A binder for this site on the cell division protein ZapA, from Bacteroidota, had to suit two kinds of surface at once. Nonpolar side chains from the target's helices and strands lay beside a run of arginine and lysine, so covering the former meant accommodating the charges of the latter. The starting design was a 67-residue helical minibinder. All structures and binding changes were computed, and none was measured at the bench.

Target sequence: MTQDTLIPVNIVIGDRTYRIKIRPEDEEAVRNTVKVINEKVVEFKTQFSAKDMQDYVAMVLVWYATEQSQQTKSNLDIQAVTDKLLQLESLIDKTTGDIN

Starting binder, the first running best: SSEDEDEERERLIDAAAERANELADSGDLKAFERARKKFLEKAAGNEELFVAVSIIFIVARQRLLNS

Co-folded model of the target and the binder:
């Protein structure tokens, strides 16, 4: 059977390139999403002390998914994810000190 | 072989993209989130897959939120 019209797209997050598949009409949304994620990675590097770039990217991806969930009427997973993110932010702040 | 592993990674990316967009079109937020968790668990331990799957679901979800 013919698959949906999905196209491969290469995106750069942090210092790595990733191959994903999207609908053609979502190309602008992908570009905007990647831009927000990369900007947030830079911000998280100033707020948290993680081992490497991949850790910052993972933290930002979890953050982004949580922001999307907060915009919905369902919040079954929001409280658990939000609690974990808040705990991580507090712990990381103590270890990194006040770097602006 | 490593070629078989590469094909399996591509199949996971293809499956995640198809499922995420199908569920986004359906409007079933609970099924969408369950699928996202399942695919992220399958991608655990492979950073490239984890990032790719995460972005696929983030982009597809935007269609559910505002329009």
């Amino acid at each position: 059977m013919t698959q949906d019209t999905l196209i491969p797209v290469n995106i750069v997050i942090g210092d790595r390139t990733y191959r994903i598949k999207i609908r053609p009409e979502d190309e602008e949304a992908v570009r905007n999403t990647v831009k927000v994620i990369n900007e947030k990675v830079v911000e998280f590097k100033t707020q948290f002390s993680a081992k490497d770039m991949q850790d910052y990217v993972a933290m930002v991806l979890v953050w982004y998914a949580t922001e999307q969930s907060q915009q919905t009427k369902s919040n079954l997973d929001i409280q658990a994810v939000t609690d974990k993110l808040l705990q991580l932010e507090s712990l990381i702040d103590k270890t990194t000190g006040d770097i602006n | 072989s490593s070629e078989d592993e590469d094909e399996e990674r591509e199949r996971l990316i293809d499956a995640a993209a198809e499922r995420a967009n199908e569920l986004a079109d359906s409007g079933d937020l609970k099924a969408f989130e369950r699928a996202r968790k399942k695919f992220l668990e399958k991608a655990a331990g492979n950073e490239e897959l984890f990032v790719a799957v995460s972005i696929i679901f983030i982009v597809a979800r935007q269609r559910l939120l505002n329009s």

## Design 1: R61H/R63Q

Binder Arg61 lay against target Gln68 and Ser69, hydrogen bonding to the Gln68 backbone. Binder Arg63 formed a salt bridge with target Asp26 beside the like-charged target Arg23. If R61H/R63Q was made, the prediction ran, the binder would bind far worse. No reliable placement emerged, and neither replacement could be blamed separately.

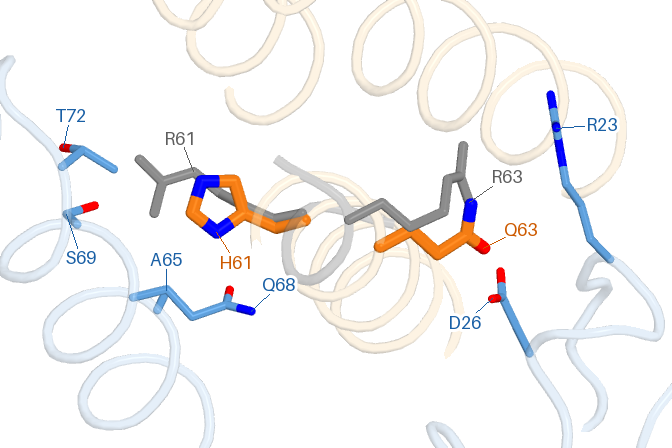
R61H/R63Q overlaid on the earlier pose, with old side chains gray, new ones orange, and target residues including Arg23, Asp26 and Gln68 blue. Here and below, any dashes link polar atoms that lie close in one sampled model; a bond that most other predictions lack is treated as absent in the text.

## Design 2: E48Y/I58W

Binder Glu48 grazed target Tyr18, while binder Ile58 touched target Tyr64 and made a backbone hydrogen bond to Gln68. With E48Y/I58W, the binder was expected to bind about as tightly. The tyrosine met target Arg16, Tyr18 and the Arg19 backbone, and the tryptophan reached target Thr33, Ile37, Leu61 and Tyr64. Packing lost at binder Ile55 and Leu65 may have offset these additions. Neither replacement was kept.

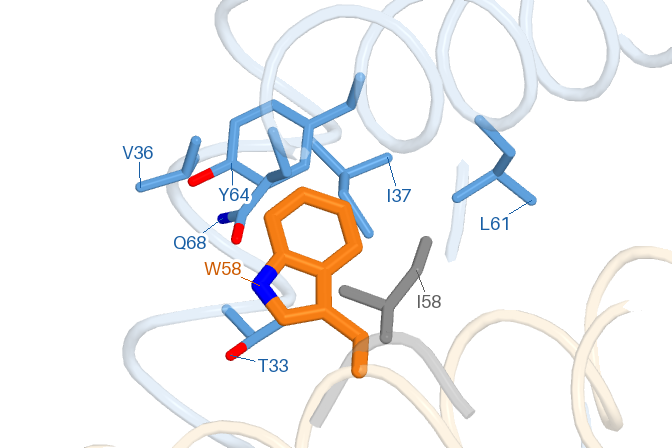
I58W among target Thr33, Ile37, Leu61 and Tyr64.

## Design 3: E47F

Binder Glu47 paired with target Arg16, hydrogen bonded to Tyr18 and touched Gln54. When E47F was modeled, the complex was destabilized. The ring lay against target Tyr18, Gln54 and Val57, but that packing apparently could not replace the carboxylate's salt bridge and hydrogen bond.

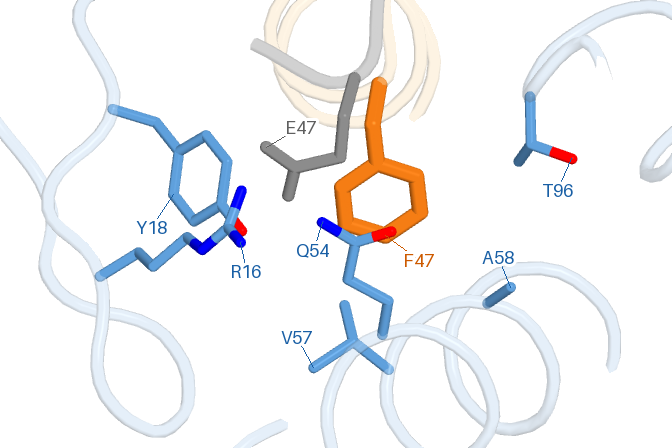
E47F beside target Arg16, Tyr18, Gln54 and Val57.

## Design 4: E10D

Binder Glu10 only brushed target Arg19. For E10D, predicted binding persisted essentially unchanged relative to the running best. The shorter acid retained both the charge and the marginal contact, a likely explanation, and was not adopted.

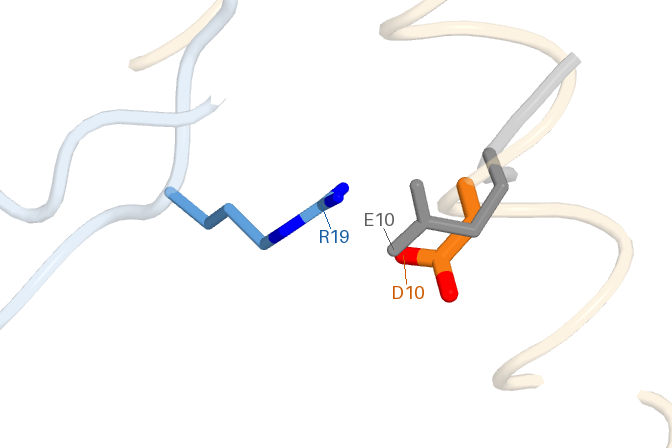
E10D near target Arg19.

## Design 5: N21D/E47D

Binder Asn21 rested on target Arg23, and binder Glu47 engaged target Arg16, Tyr18 and Gln54. Swapped into the running best, N21D/E47D severely impaired predicted binding. The binder's position became uncertain. Aspartate may have been too short to reach Glu47's partners, although N21D could also have been responsible.

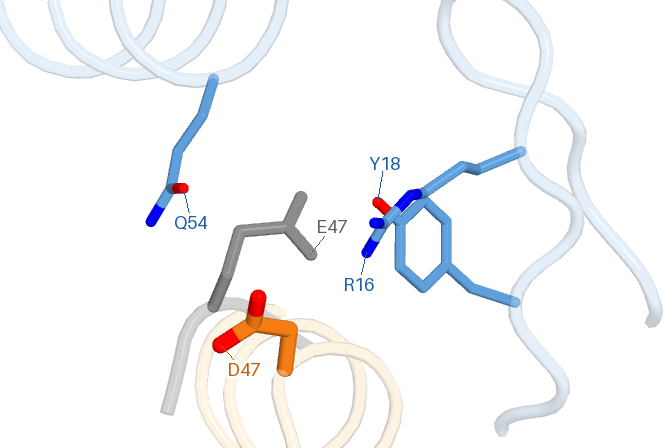
E47D with target Arg16, Tyr18 and Gln54.

## Design 6: E18R/I58H

Binder Glu18 skimmed target Gln3 and Leu6, while binder Ile58 sat against target Tyr64. E18R/I58H drew a flag for a possible large loss of predicted affinity. There was no dependable complex to inspect. Either the charge reversal or a polar imidazole in largely nonpolar surroundings might have caused the loss.

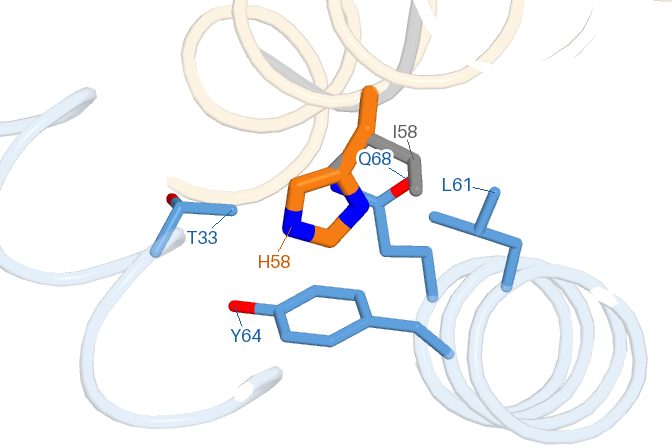
I58H overlaid on the earlier pose, with target Thr33, Leu61, Tyr64 and Gln68.

## Design 7: D14A

Binder Asp14 formed a salt bridge with target Lys21. If D14A was made, the binder was predicted to bind far worse. Alanine scarcely reached target Leu6 and Lys21, and binder Leu65 lost its packing against target Gln68. Depriving the lysine of a polar partner was the likely cost.

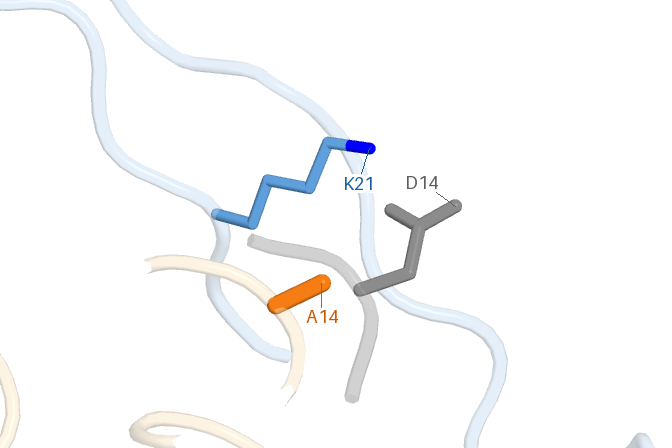
D14A opposite target Lys21.

## Design 8: K42I

Binder Lys42, in helix 2, had no consistent contact with the target. With K42I, the binder was expected to bind about as tightly. Isoleucine also stayed out of the interface, presumably why it mattered little, and was not retained.

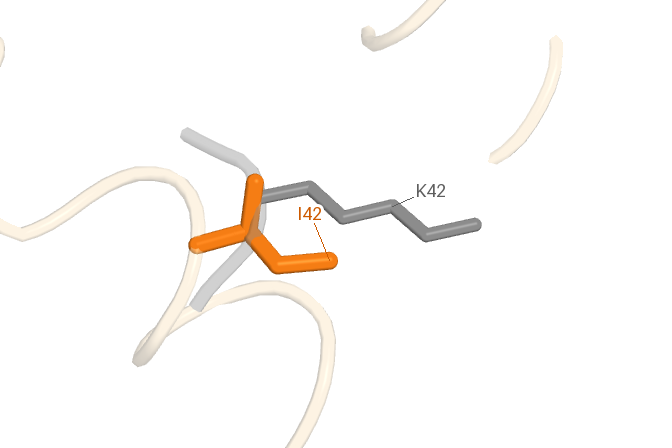
K42I, with no target residue near enough to draw.

## Design 9: R36K/I58V

Binder Arg36 lightly touched target Ala65, and binder Ile58 leaned on target Tyr64. When R36K/I58V was modeled, the complex was strongly destabilized. Although both replacements were conservative, no trustworthy arrangement resulted. The missing guanidinium, the smaller nonpolar side chain, or both may have mattered.

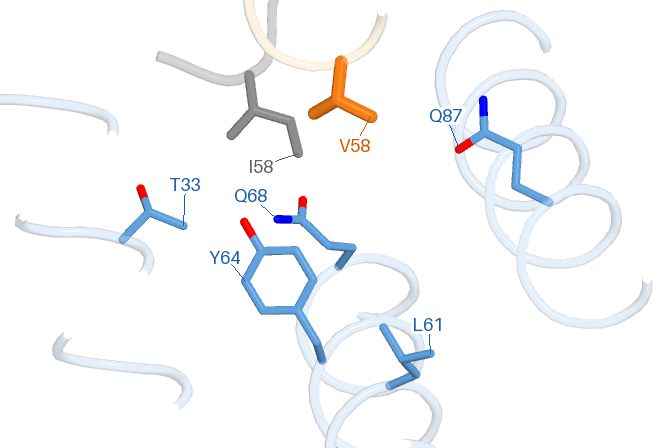
I58V near target Thr33, Leu61, Tyr64 and Gln68.

## Design 10: K30F/I55M

Binder Lys30 had no steady partner, whereas binder Ile55 nestled against target Ile11, Ile13 and Leu61. For K30F/I55M, computed binding stayed about level with the running best, which was retained. Phenylalanine found no lasting contact. Methionine kept isoleucine's partners and added target Ile20, Thr33 and Ile37, suggesting room for a flexible nonpolar chain but no clear reward for it.

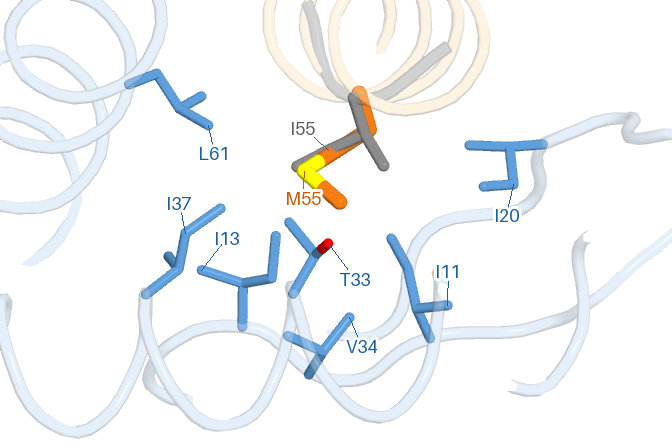
I55M among target Ile11, Ile13, Ile20, Thr33, Ile37 and Leu61.

## Design 11: R61F

Binder Arg61 contacted target Gln68 and Ser69, with a hydrogen bond to the Gln68 backbone. Swapped into the running best, R61F boosted predicted binding and was carried forward. The ring lay on target Gln68 and Gln71. In helix 2, binder Leu29 gained target Leu76, and binder Glu33 gained target Ser69 and Thr72. Removing the long, charged arginine may have let that helix settle closer.

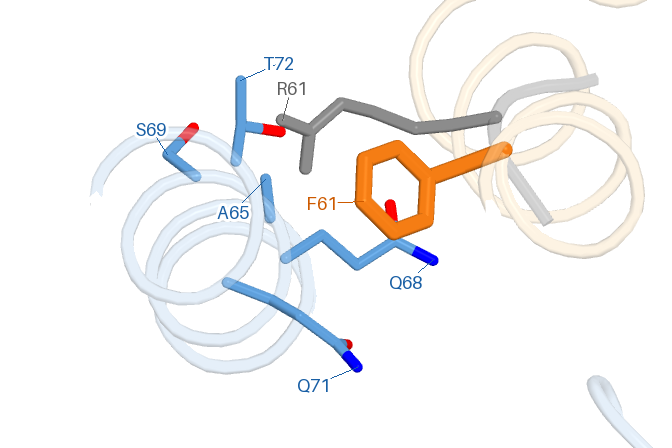
R61F beside target Gln68, Ser69, Gln71 and Thr72.

## Design 12: D14T/F61G

Binder Asp14 paired with target Lys21, and binder Phe61 covered target Gln68 and Gln71. With D14T/F61G, the binder was expected to bind more tightly, and this became the running best. Threonine hydrogen bonded to target Lys21, while glycine hardly met target Gln68. Binder Ala17 gained target Leu6, though binder Lys30 and Glu33 lost contacts.

The hydroxyl plausibly supplied the polar partner that alanine had lacked, and the ring at position 61 appeared dispensable. Neither replacement could be credited alone.

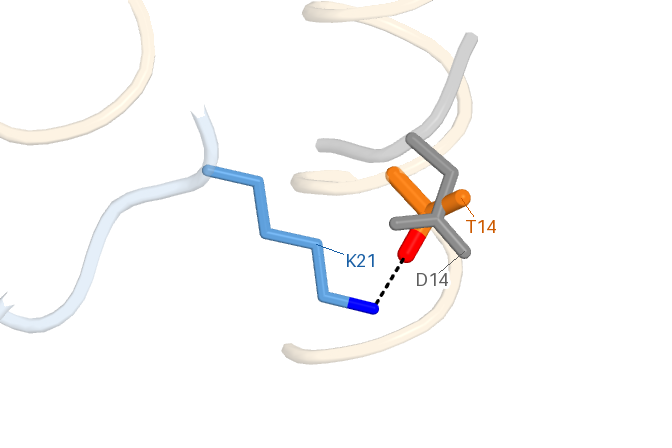
D14T opposite target Lys21.

## Design 13: L29P/A52S

Binder Leu29 touched target Thr72, Lys73 and Leu76, while binder Ala52 grazed target Arg19 and Ile20. If L29P/A52S was made, the binder was predicted to bind about equally well. Proline kept only target Thr72, serine hydrogen bonded to the target Arg19 backbone, and binder Asp25 regained a salt bridge with target Arg23. Gains and losses may have canceled, and the pair was not kept.

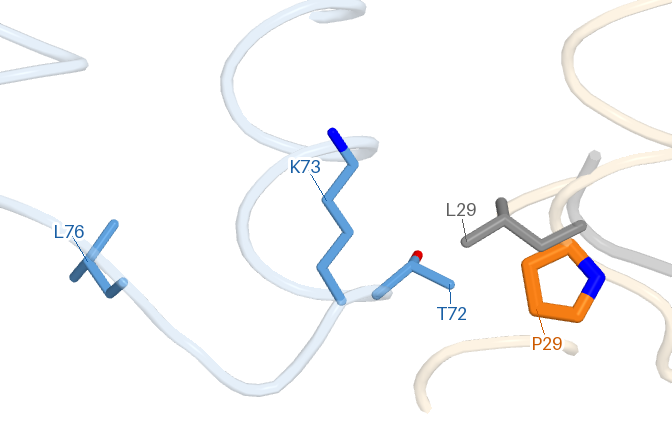
L29P near target Thr72, Lys73 and Leu76.

## Design 14: V51Y

Binder Val51, in helix 3, fitted against target Tyr18 and Leu61. The prediction flagged V51Y for a possible steep loss of affinity. The binder could no longer be placed with confidence, perhaps because tyrosine was too bulky for the space valine had filled.

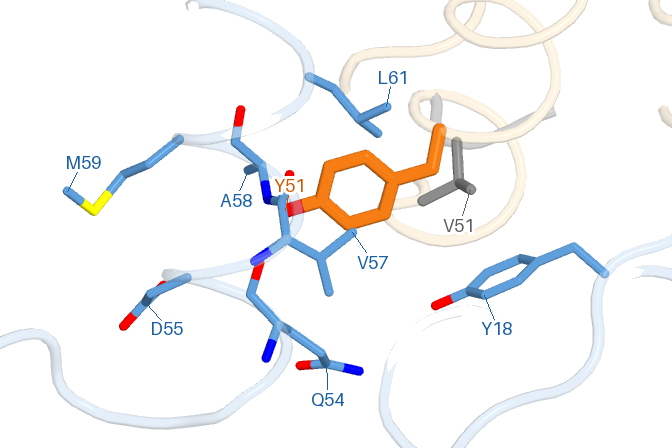
V51Y overlaid on the earlier pose, with target Tyr18, Val57, Ala58 and Leu61.

## Design 15: D25E

In the running best, binder Asp25 only brushed target Arg23. When D25E was modeled, the complex was essentially unaffected, and the replacement was dropped. Glutamate found no steady partner. Binder Ile58 gained target Ala65, while binder Arg63 lost its salt bridge with target Asp26, suggesting that this bridge was not essential.

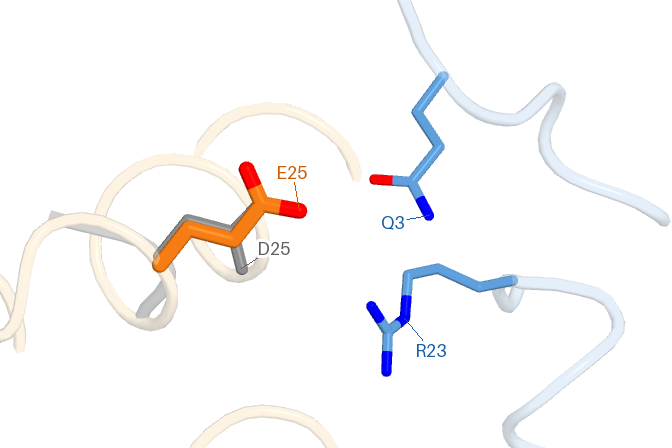
D25E near target Gln3 and Arg23.

## Design 16: R36I

Binder Arg36 by now lay against target Ala65 and hydrogen bonded to Gln68. For R36I, predicted binding deteriorated sharply relative to the running best. Isoleucine made no sustained contact, binder Leu29 lost target Thr72, and binder Phe50 lost target Leu61. Arginine's reach and hydrogen bonding had probably helped anchor helix 2.

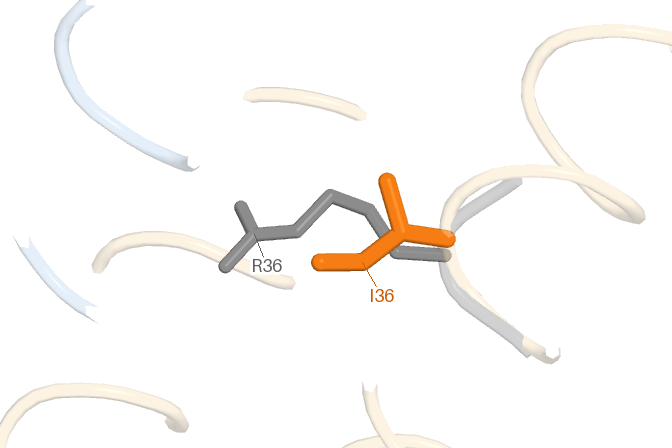
R36I with the old binder overlaid on the new pose and no target residue near enough to draw.

## Design 17: Q62F

Binder Gln62 hydrogen bonded to target Thr33. Swapped into the running best, Q62F impaired predicted binding. The ring met target Tyr64 instead, which apparently did not repay the lost hydrogen bond.

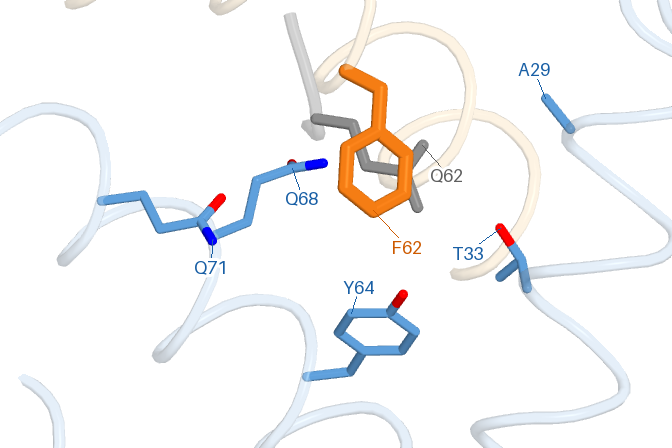
Q62F with target Thr33, Tyr64 and Gln68.

## The overall best

Design 12 was the overall best, with predicted binding far better than that of the start. It carried D14T and R61G, the latter reached by way of phenylalanine.

Final binder: SSEDEDEERERLITAAAERANELADSGDLKAFERARKKFLEKAAGNEELFVAVSIIFIVAGQRLLNS

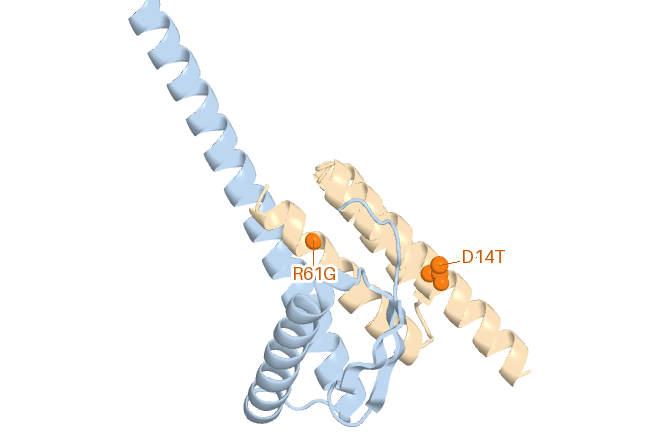
The final complex, with the target pale blue, the binder pale orange and the side chains that differ from the start as orange spheres.

## What the predictions favored

The predictions favored a nonpolar face on helix 3, with binder Phe50, Val51, Ile55 and Ile58 covering the patch around target Leu61 and Tyr64. Methionine at 55 and tryptophan at 58 were tolerated in paired replacements, but their extra contacts brought no clear gain.

Around that face, the favored binder side chains were polar: glutamate at 47 for target Arg16 and Tyr18, a hydrogen bond acceptor at 14 for target Lys21, arginine at 36 for target Gln68, and glutamine at 62 for target Thr33. Binder position 61 fared better with phenylalanine than with arginine, and needed no side chain in the best design.

The predictions argued against a bulky ring at binder position 51 and, less certainly because other replacements came with them, histidine or valine at 58. Most consistently, they disfavored exchanging the polar side chains at 14, 36, 47 and 62 for nonpolar ones.